Q: The target is an HK97 gp10 family phage protein from Eubacteriales, possibly just one domain of it.

Target sequence: MGKAADQMGQNAKRAVEEIESQIISRTTRASLVLRNNAKSVLRGQRHGRRYRVPYTKRFYTASAPGEPPAVRTGAFRSSWRMQPRTERVNGNLLTHARIVSGLKVNGHRLGDLLENGTTRMAPRPYKKDIIDKSTGQVQRIFKAPYLR

Starting minibinder: SSDEEFEEEMKKFQKRYKKLKKELKKKLKKAKDEKEEKKVKKEFDKKISDLLADRRPLELQYLKNDEDSPDDELTVKLELDLDHN

Computed backbone of the complex, before any changes:
């Protein structure tokens, strides 16, 4: 194989490696976008009814019916963390821009209870709002040029 | 049913990416000088970026918890076949 053919082979290999390195890097950036938007969407989760404290001019806000304390206090919002995942398996690059929350209520995933509701709490979906807020930002990240 | 639709679309996306990658390598190996190399890179940069950006809405639509997962999660999945050489 000639010297020019060897150089063209190396250029082709480097170009592919550069694209795939960028895909990995951008997956991490997308996970950050998701987490930041999760924190934004979940910031205003207080839905309680206002009540007057008897014999005063003060008010307090009761939690919404069936709402877990972790939602009211902001602990659920704060529990979301980035966990991007990249694996190379049998010639495949698997990348996941991920955020996760480990909070449970009596052994149940808190995010599932909120999204789908319970017998005592109406559904309070949040996942679509995070996705809608993130769509353009993630698209912009992956649209940027890959090759120099 | 939606899981099946997502997996089918992911396979189509992976096939398109593999084809573009193969074509990129082939054209770069045929480039005779730096000018031709830059032209090929510019052409495929547009094709690759369009593919990766346009697929994203489908993946975001299928974000949901794995029923067996211990934790709540949101995930944008990108599964690509890689050529190791």
């Amino acid at each position: 194989m000639g010297k020019a053919a060897d150089q063209m082979g190396q250029n082709a290999k480097r170009a592919v490696e550069e694209i795939e390195s960028q895909i990995i890097s951008r997956t991490t950036r997308a996970s950050l976008v998701l987490r930041n938007n999760a924190k934004s969407v979940l910031r205003g989760q207080r839905h309680g009814r206002r009540y007057r404290v008897p014999y005063t001019k003060r008010f307090y806000t009761a939690s919404a019916p069936g709402e877990p304390p972790a939602v009211r206090t902001g602990a659920f919002r704060s529990s979301w963390r980035m966990q991007p995942r990249t694996e190379r398996v049998n010639g495949n690059l698997l990348t996941h821009a991920r955020i996760v929350s480990g909070l449970k209520v009596n052994g149940h995933r808190l995010g599932d209870l909120l999204e789908n509701g319970t017998t005592r709490m109406a559904p309070r979906p949040y996942k679509k709002d995070i996705i809608d807020k993130s769509t353009g930002q993630v698209q912009r990240i992956f649209k940027a040029p890959y090759l120099r | 049913s939606s899981d099946e639709e997502f997996e089918e679309e992911m396979k189509k996306f992976q096939k398109r990416y593999k084809k573009l990658k193969k074509e990129l390598k082939k054209k770069l190996k045929k480039a005779k000088d730096e000018k031709e190399e830059k032209k090929v890179k510019k052409e495929f940069d547009k094709k690759i970026s369009d593919l990766l950006a346009d697929r994203r809405p489908l993946e975001l639509q299928y974000l949901k918890n794995d029923e067996d997962s211990p934790d709540d999660e949101l995930t944008v999945k990108l599964e690509l076949d890689l050529d190791h050489n």

A: None of these binders has been made or tested; all structures and binding effects are predictions.

Q: Would K29R+L74I likely compromise the binder's hold on the target?

A: Unlikely; the hold probably stays the same. In the binder's first helix, R29 only grazes target A12, where lysine rested. On its strand, I74 keeps leucine's backbone pairing and greasy contacts and adds target W80. Neither replacement is kept.

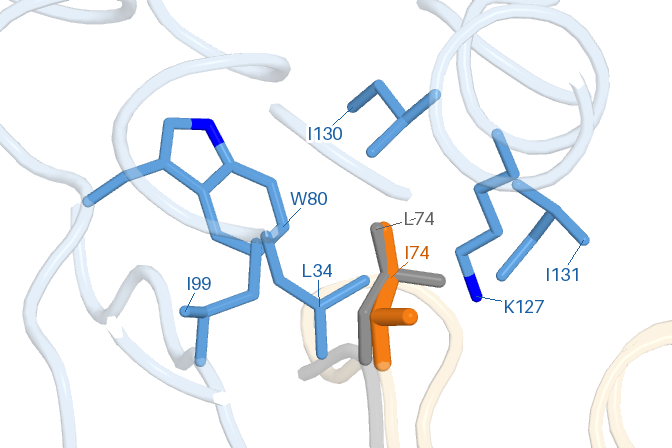
Binder L74I near target W80, I99, K127 and I130, with the old side chain gray, the new one orange and target residues blue. Each close-up shows one of several predicted models, with close polar atoms joined by dashes; the text goes by what most predictions agree on, which may be fewer bonds.

Q: Say what L52F does to the interaction.

A: Nothing notable; it is predicted to hold. In the second helix, phenylalanine keeps leucine's contacts with target I23 and Y146 and also reaches F142. This hydrophobic patch seems to accept either, and leucine stays.

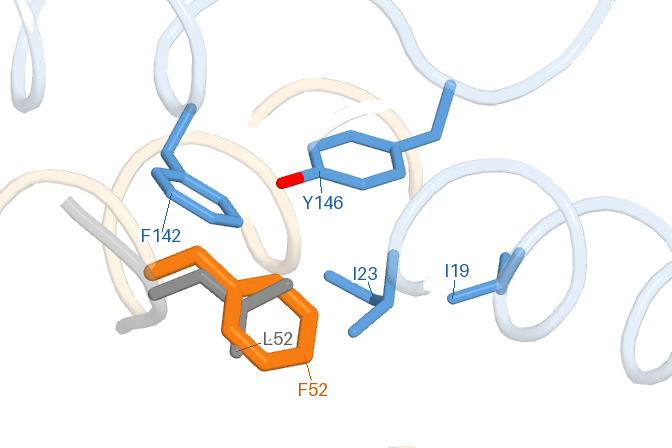
L52F among target I19, I23, F142 and Y146.

Q: Should V76L be avoided?

A: No, it boosts predicted binding. Valine pairs with target A97 through its backbone alone. The longer leucine keeps that pairing and nestles against target L34, A97 and V138, probably filling hydrophobic space beside the strand. This mutant becomes the best design so far.

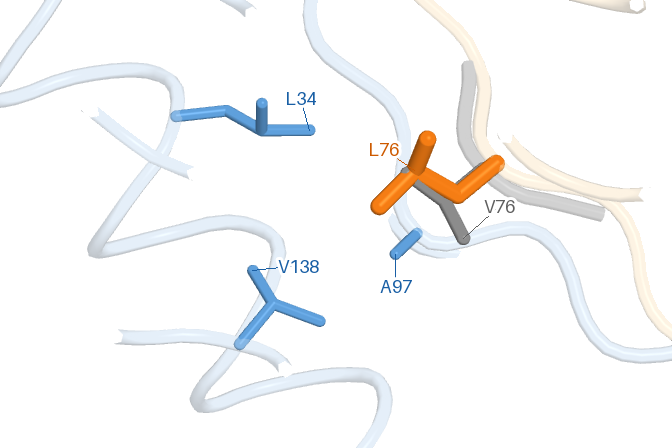
V76L with target L34, A97 and V138.

Q: Will N65W+L82W let the binder engage more strongly?

A: No, far less strongly, by prediction. In the second helix, W65 trades a hydrogen bond to target K127 for contact with W80, Y126 and K127. In the tail, W82 loses leucine's backbone pairing with target G91 and merely brushes N92. Either bulky ring could be responsible, and both are dropped.

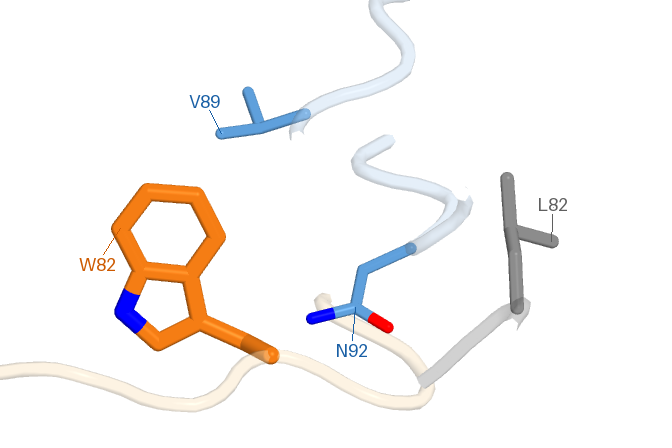
L82W near target V89 and N92, with the old binder laid onto the new pose.

Q: Say whether Y17F+L78E hurts or helps binding.

A: It is predicted to hurt badly. Without its hydroxyl, binder residue 17 loses the first helix's hydrogen bond to target E20 and touches I19 instead. E78 loses the strand's backbone bonds to target T95 and finds no stable partner. A charge there may disrupt strand pairing, though it isn't tried alone. Both are discarded.

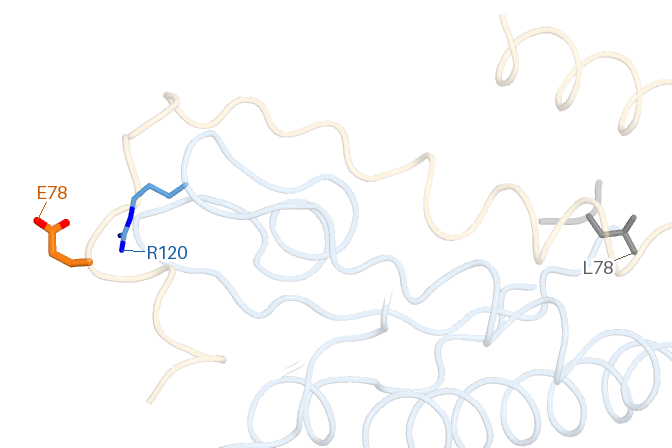
L78E and target R120, with the old binder laid onto the new pose.

Q: What happens to binding in the A31T+S49T mutant?

A: It likely falls sharply. Loop residue 31 still skims target M8, and helix residue 49 still lies against target K143 and Y146, so their own contacts don't explain the fall. The neighboring binder D50 does lose its salt bridge to K143. Neither threonine stays.

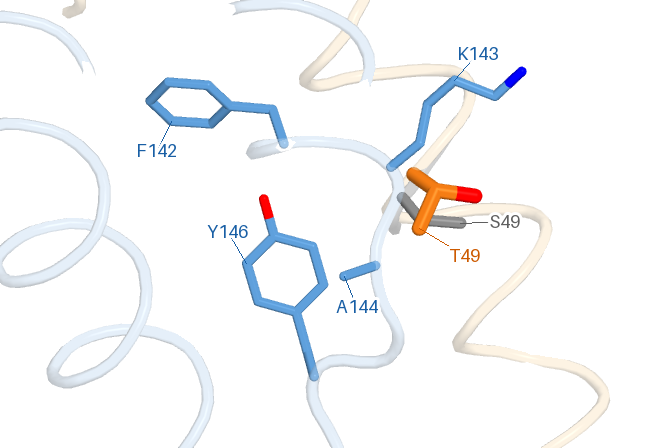
S49T beside target F142, K143, A144 and Y146.

Q: Would K25W likely compromise the hold?

A: Yes, it likely would. Lysine's flexible chain runs from the first helix across target A12 and V16, whereas tryptophan touches only A12, and binder K29 slips off that residue. The rigid ring probably sits poorly between the helices, so lysine remains.

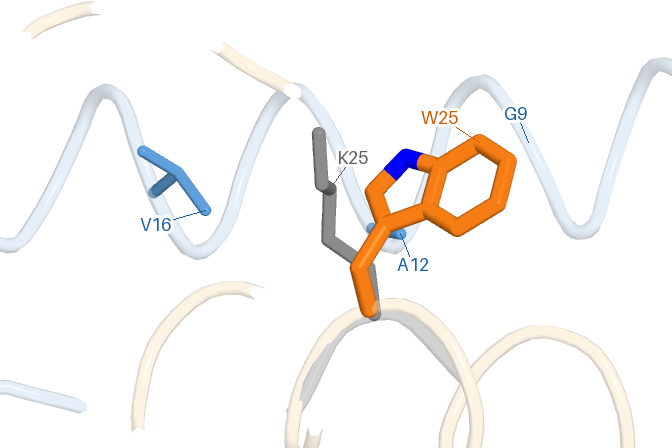
K25W facing target G9, A12 and V16.

Q: Say what K29R+Y62H does to the interaction.

A: Nothing notable is predicted. Arginine loosens lysine's contact with target G9 and A12, and H62, in the second helix, gives up tyrosine's contact with target I131. Binder R56 meanwhile settles against target V138, Q139 and F142, perhaps compensating. The best design so far is unchanged.

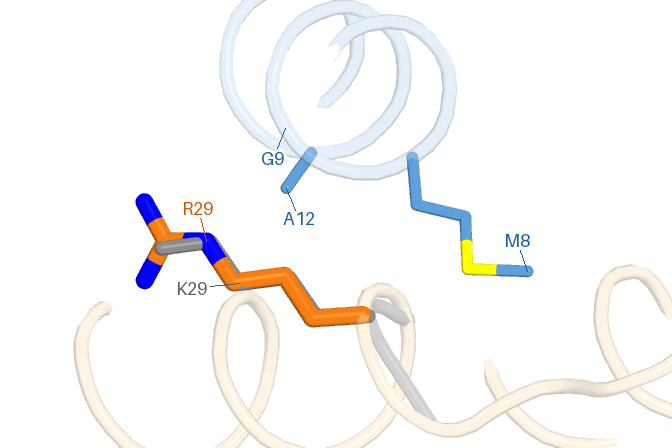
K29R near target M8, G9 and A12.

Q: Should D72A+L76V be avoided?

A: Yes, predicted binding drops. In the loop before the strand, aspartate forms a salt bridge with target R109 and hydrogen bonds to the backbone of G111 and D112; alanine loses these. Valine also undoes the earlier gain at 76, so the drop can't be pinned on alanine. Both are set aside.

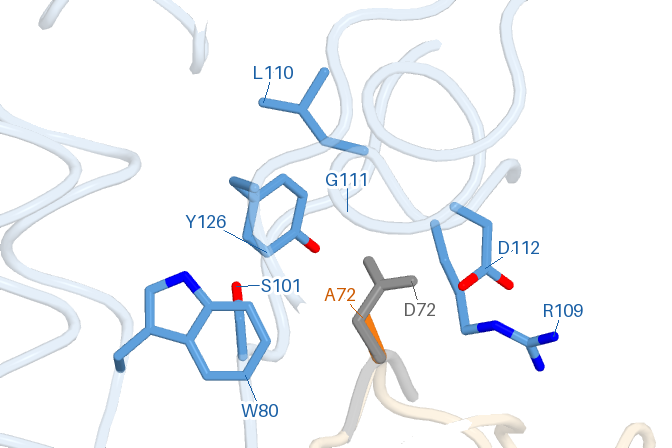
D72A with target S101, R109, G111 and D112.

Q: Will P57V+D72S let the binder engage more strongly?

A: Yes, more strongly, as modelled. Proline makes no lasting contact, while V57 meets target T135 and Q139 and may steady the second helix. S72 gives up the salt bridge but hydrogen bonds to target R109 and, through its backbone, to S101 and D112. Either could supply the gain, and both enter the best design so far.

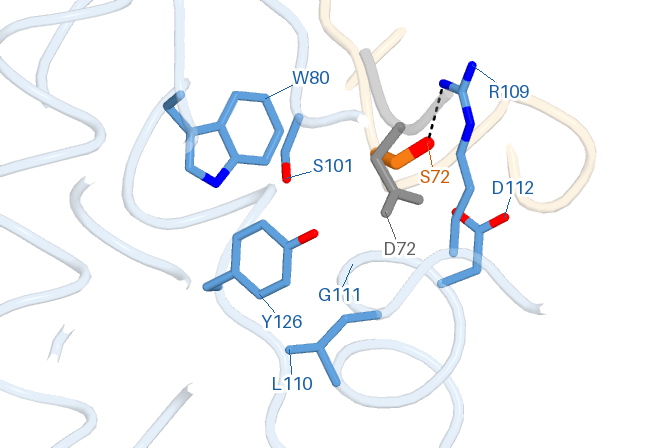
D72S with target S101, R109, G111 and D112.

Q: Say whether S72Q+K77Q hurts or helps binding.

A: It is expected to hurt. Q72 bonds to target D112 but loses serine's hydrogen bond to R109. On the strand, Q77 adds a hydrogen bond to target H96 and contact with L94. Binder L60 and K64, however, leave target I131. The longer residue at 72 may displace the loop, though the pair can't be separated. Neither is retained.

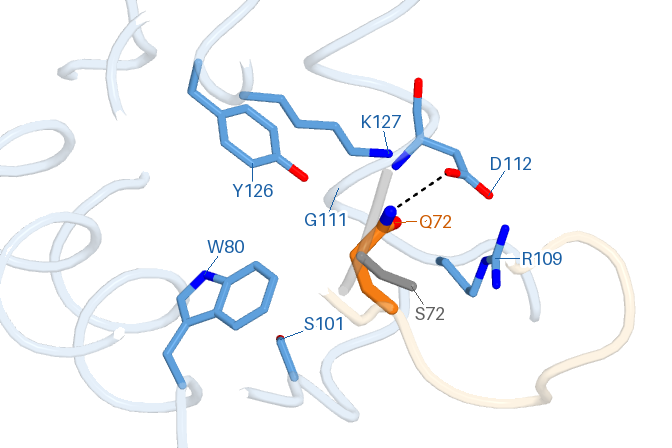
S72Q among target W80, S101, R109 and D112.

Q: What happens to binding in the K41M+K77Y mutant?

A: It likely stays put. In the second helix, M41 exchanges lysine's contact with target L147 for N11 and A15. Y77 adds target L94 to H96, while binder K21 and K25 lose contacts. The trades seem to even out, and both lysines remain.

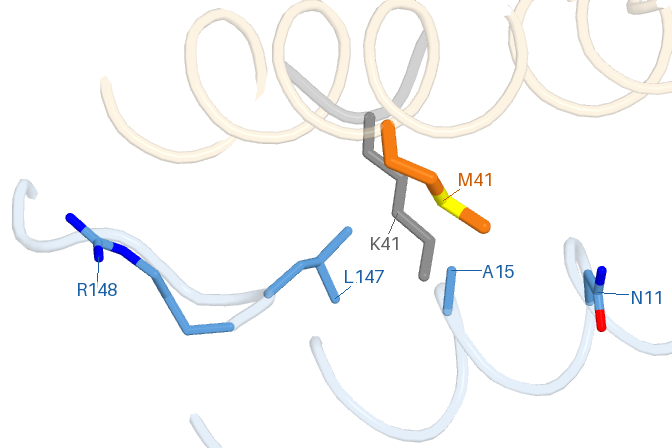
K41M near target N11, A15, L147 and R148.

Q: Would K29R alone likely compromise the hold?

A: Unlikely; it probably stays the same. Arginine again only brushes the target's first helix, where lysine lies against G9 and A12. Either long, positive side chain seems adequate, and lysine stays.

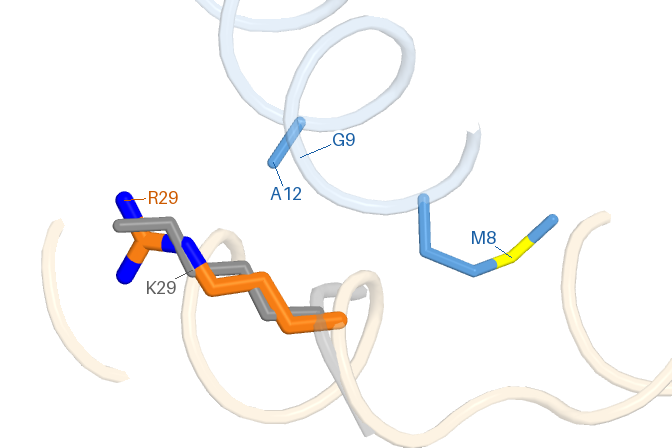
K29R beside target M8, G9 and A12.

Q: Say what D71A+L82R does to the interaction.

A: It is predicted to tighten it. Loop residue D71 has a salt bridge to target K127 but sits close to the negative D112 and E115. Alanine gives up that bridge, keeps the backbone bonds to D112 and Y126, and plausibly relieves repulsion. R82 covers less of the target than leucine, touching G91 and bonding through its backbone to N92. Neither is isolated; both join the best design so far.

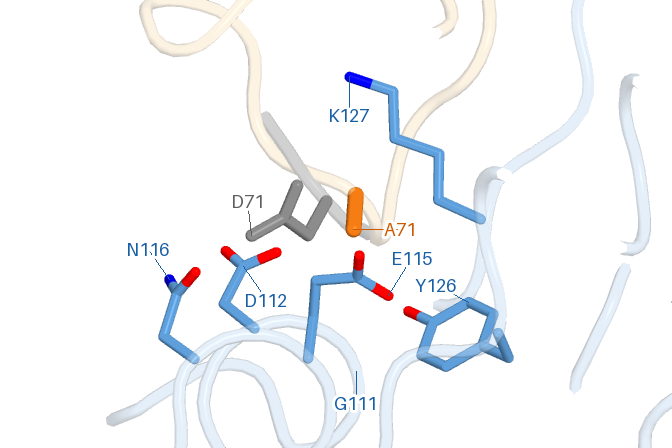
D71A with target D112, E115, Y126 and K127.

Q: Should I48V be avoided?

A: Not necessarily; it's neutral in the predictions. The smaller valine still reaches target I19 from the second helix, apparently preserving the hydrophobic contact. Isoleucine stays.

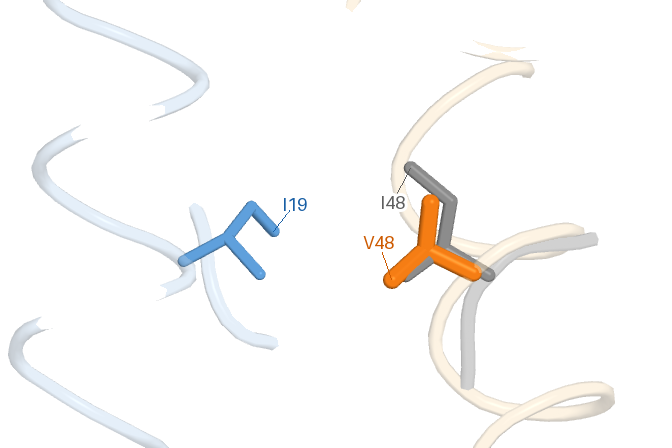
I48V against target I19.

Q: Will L74A+R82K let the binder engage more strongly?

A: No, about as strongly, as computed. A74 loses leucine's side-chain contacts with target I99, K127 and I130 but keeps the backbone pairing with I99, which may matter more. K82 reproduces arginine's contacts. Neither is carried forward.

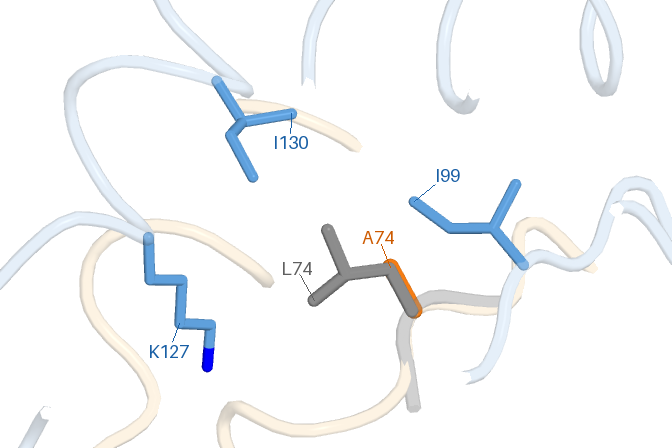
L74A near target I99, K127 and I130.

Q: Say whether I48M hurts or helps binding.

A: Neither, by prediction. Methionine meets target I19 just as isoleucine does, suggesting this spot accepts several hydrophobic shapes. Isoleucine again remains.

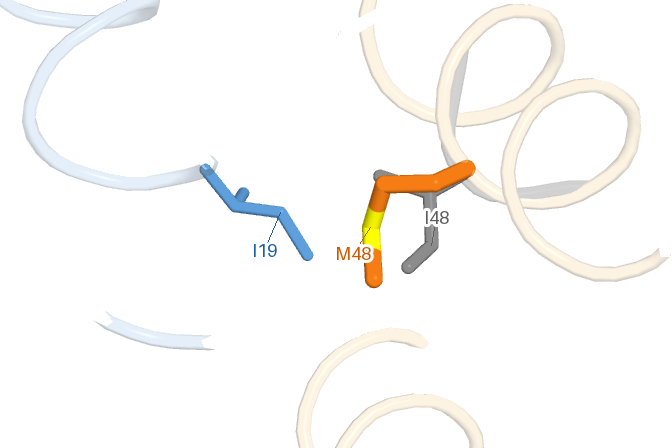
I48M against target I19.

Q: What happens to binding in the T75I+L80V mutant?

A: It likely stays put. I75 rests on target H96 and R98 as threonine does, and V80 keeps leucine's contact and backbone pairing with target L93. Both branched side chains suit a strand, but neither is adopted.

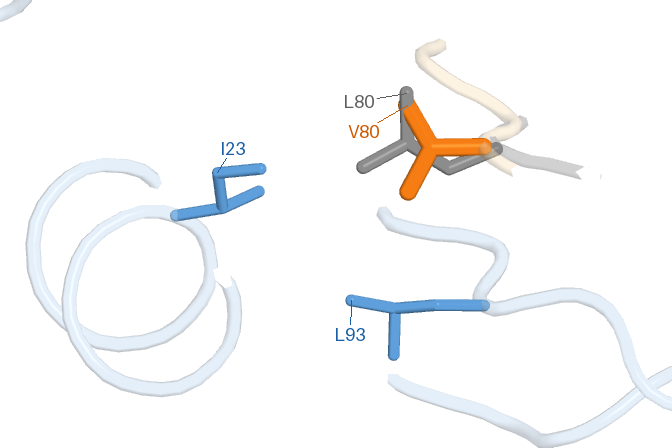
L80V near target I23 and L93.

Q: Would D83E likely compromise the hold?

A: Unlikely; it probably stays the same. Neither acidic residue makes a lasting target contact from the binder's tail, so aspartate stays.

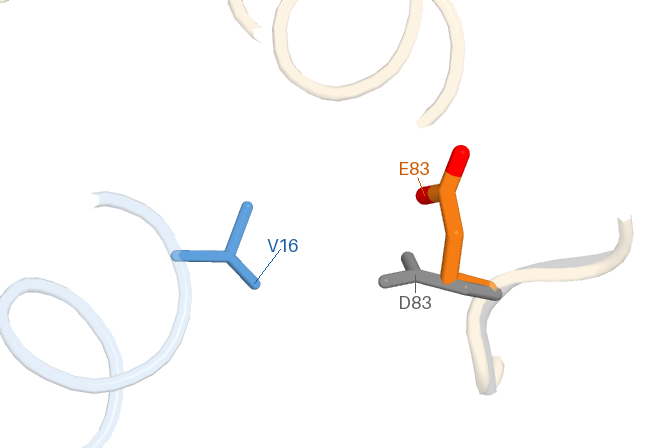
D83E with target V16.

Q: Which design is best overall?

A: The one carrying P57V+D71A+D72S+V76L+L82R, predicted to bind far better than the start, with a confidently modelled interface.

Final sequence: SSDEEFEEEMKKFQKRYKKLKKELKKKLKKAKDEKEEKKVKKEFDKKISDLLADRRVLELQYLKNDEDSPASELTLKLELDRDHN

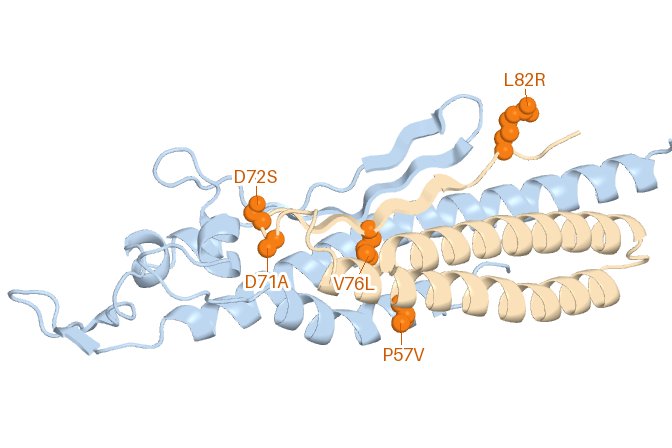
The final complex, with the target pale blue, the binder pale orange and side chains that differ from the start as orange spheres.

Q: What does this target want from a binder?

A: The predictions favor a strand whose residues 74, 76, 78 and 80 pair with the backbone of target I99, A97, T95 and L93. Leucine beats valine at 76, while 74 and 80 tolerate smaller hydrophobic residues.

Along the second helix, they favor hydrophobic side chains at 48, 52, 57 and 60, facing target I19, I23, Y146, T135 and I131. Binder D45 and S49 hydrogen bond to the target's backbone, and D50 pairs with target K143. In the loop, the favored design has small, uncharged alanine at 71 beside target D112 and E115, and small, polar serine at 72 by R109, though each arrives with a partner.

The predictions argue against tryptophan in place of binder K25. They also disfavor N65W+L82W, Y17F+L78E and A31T+S49T strongly, and D72A+L76V and S72Q+K77Q less so, without showing how the blame divides within each pair.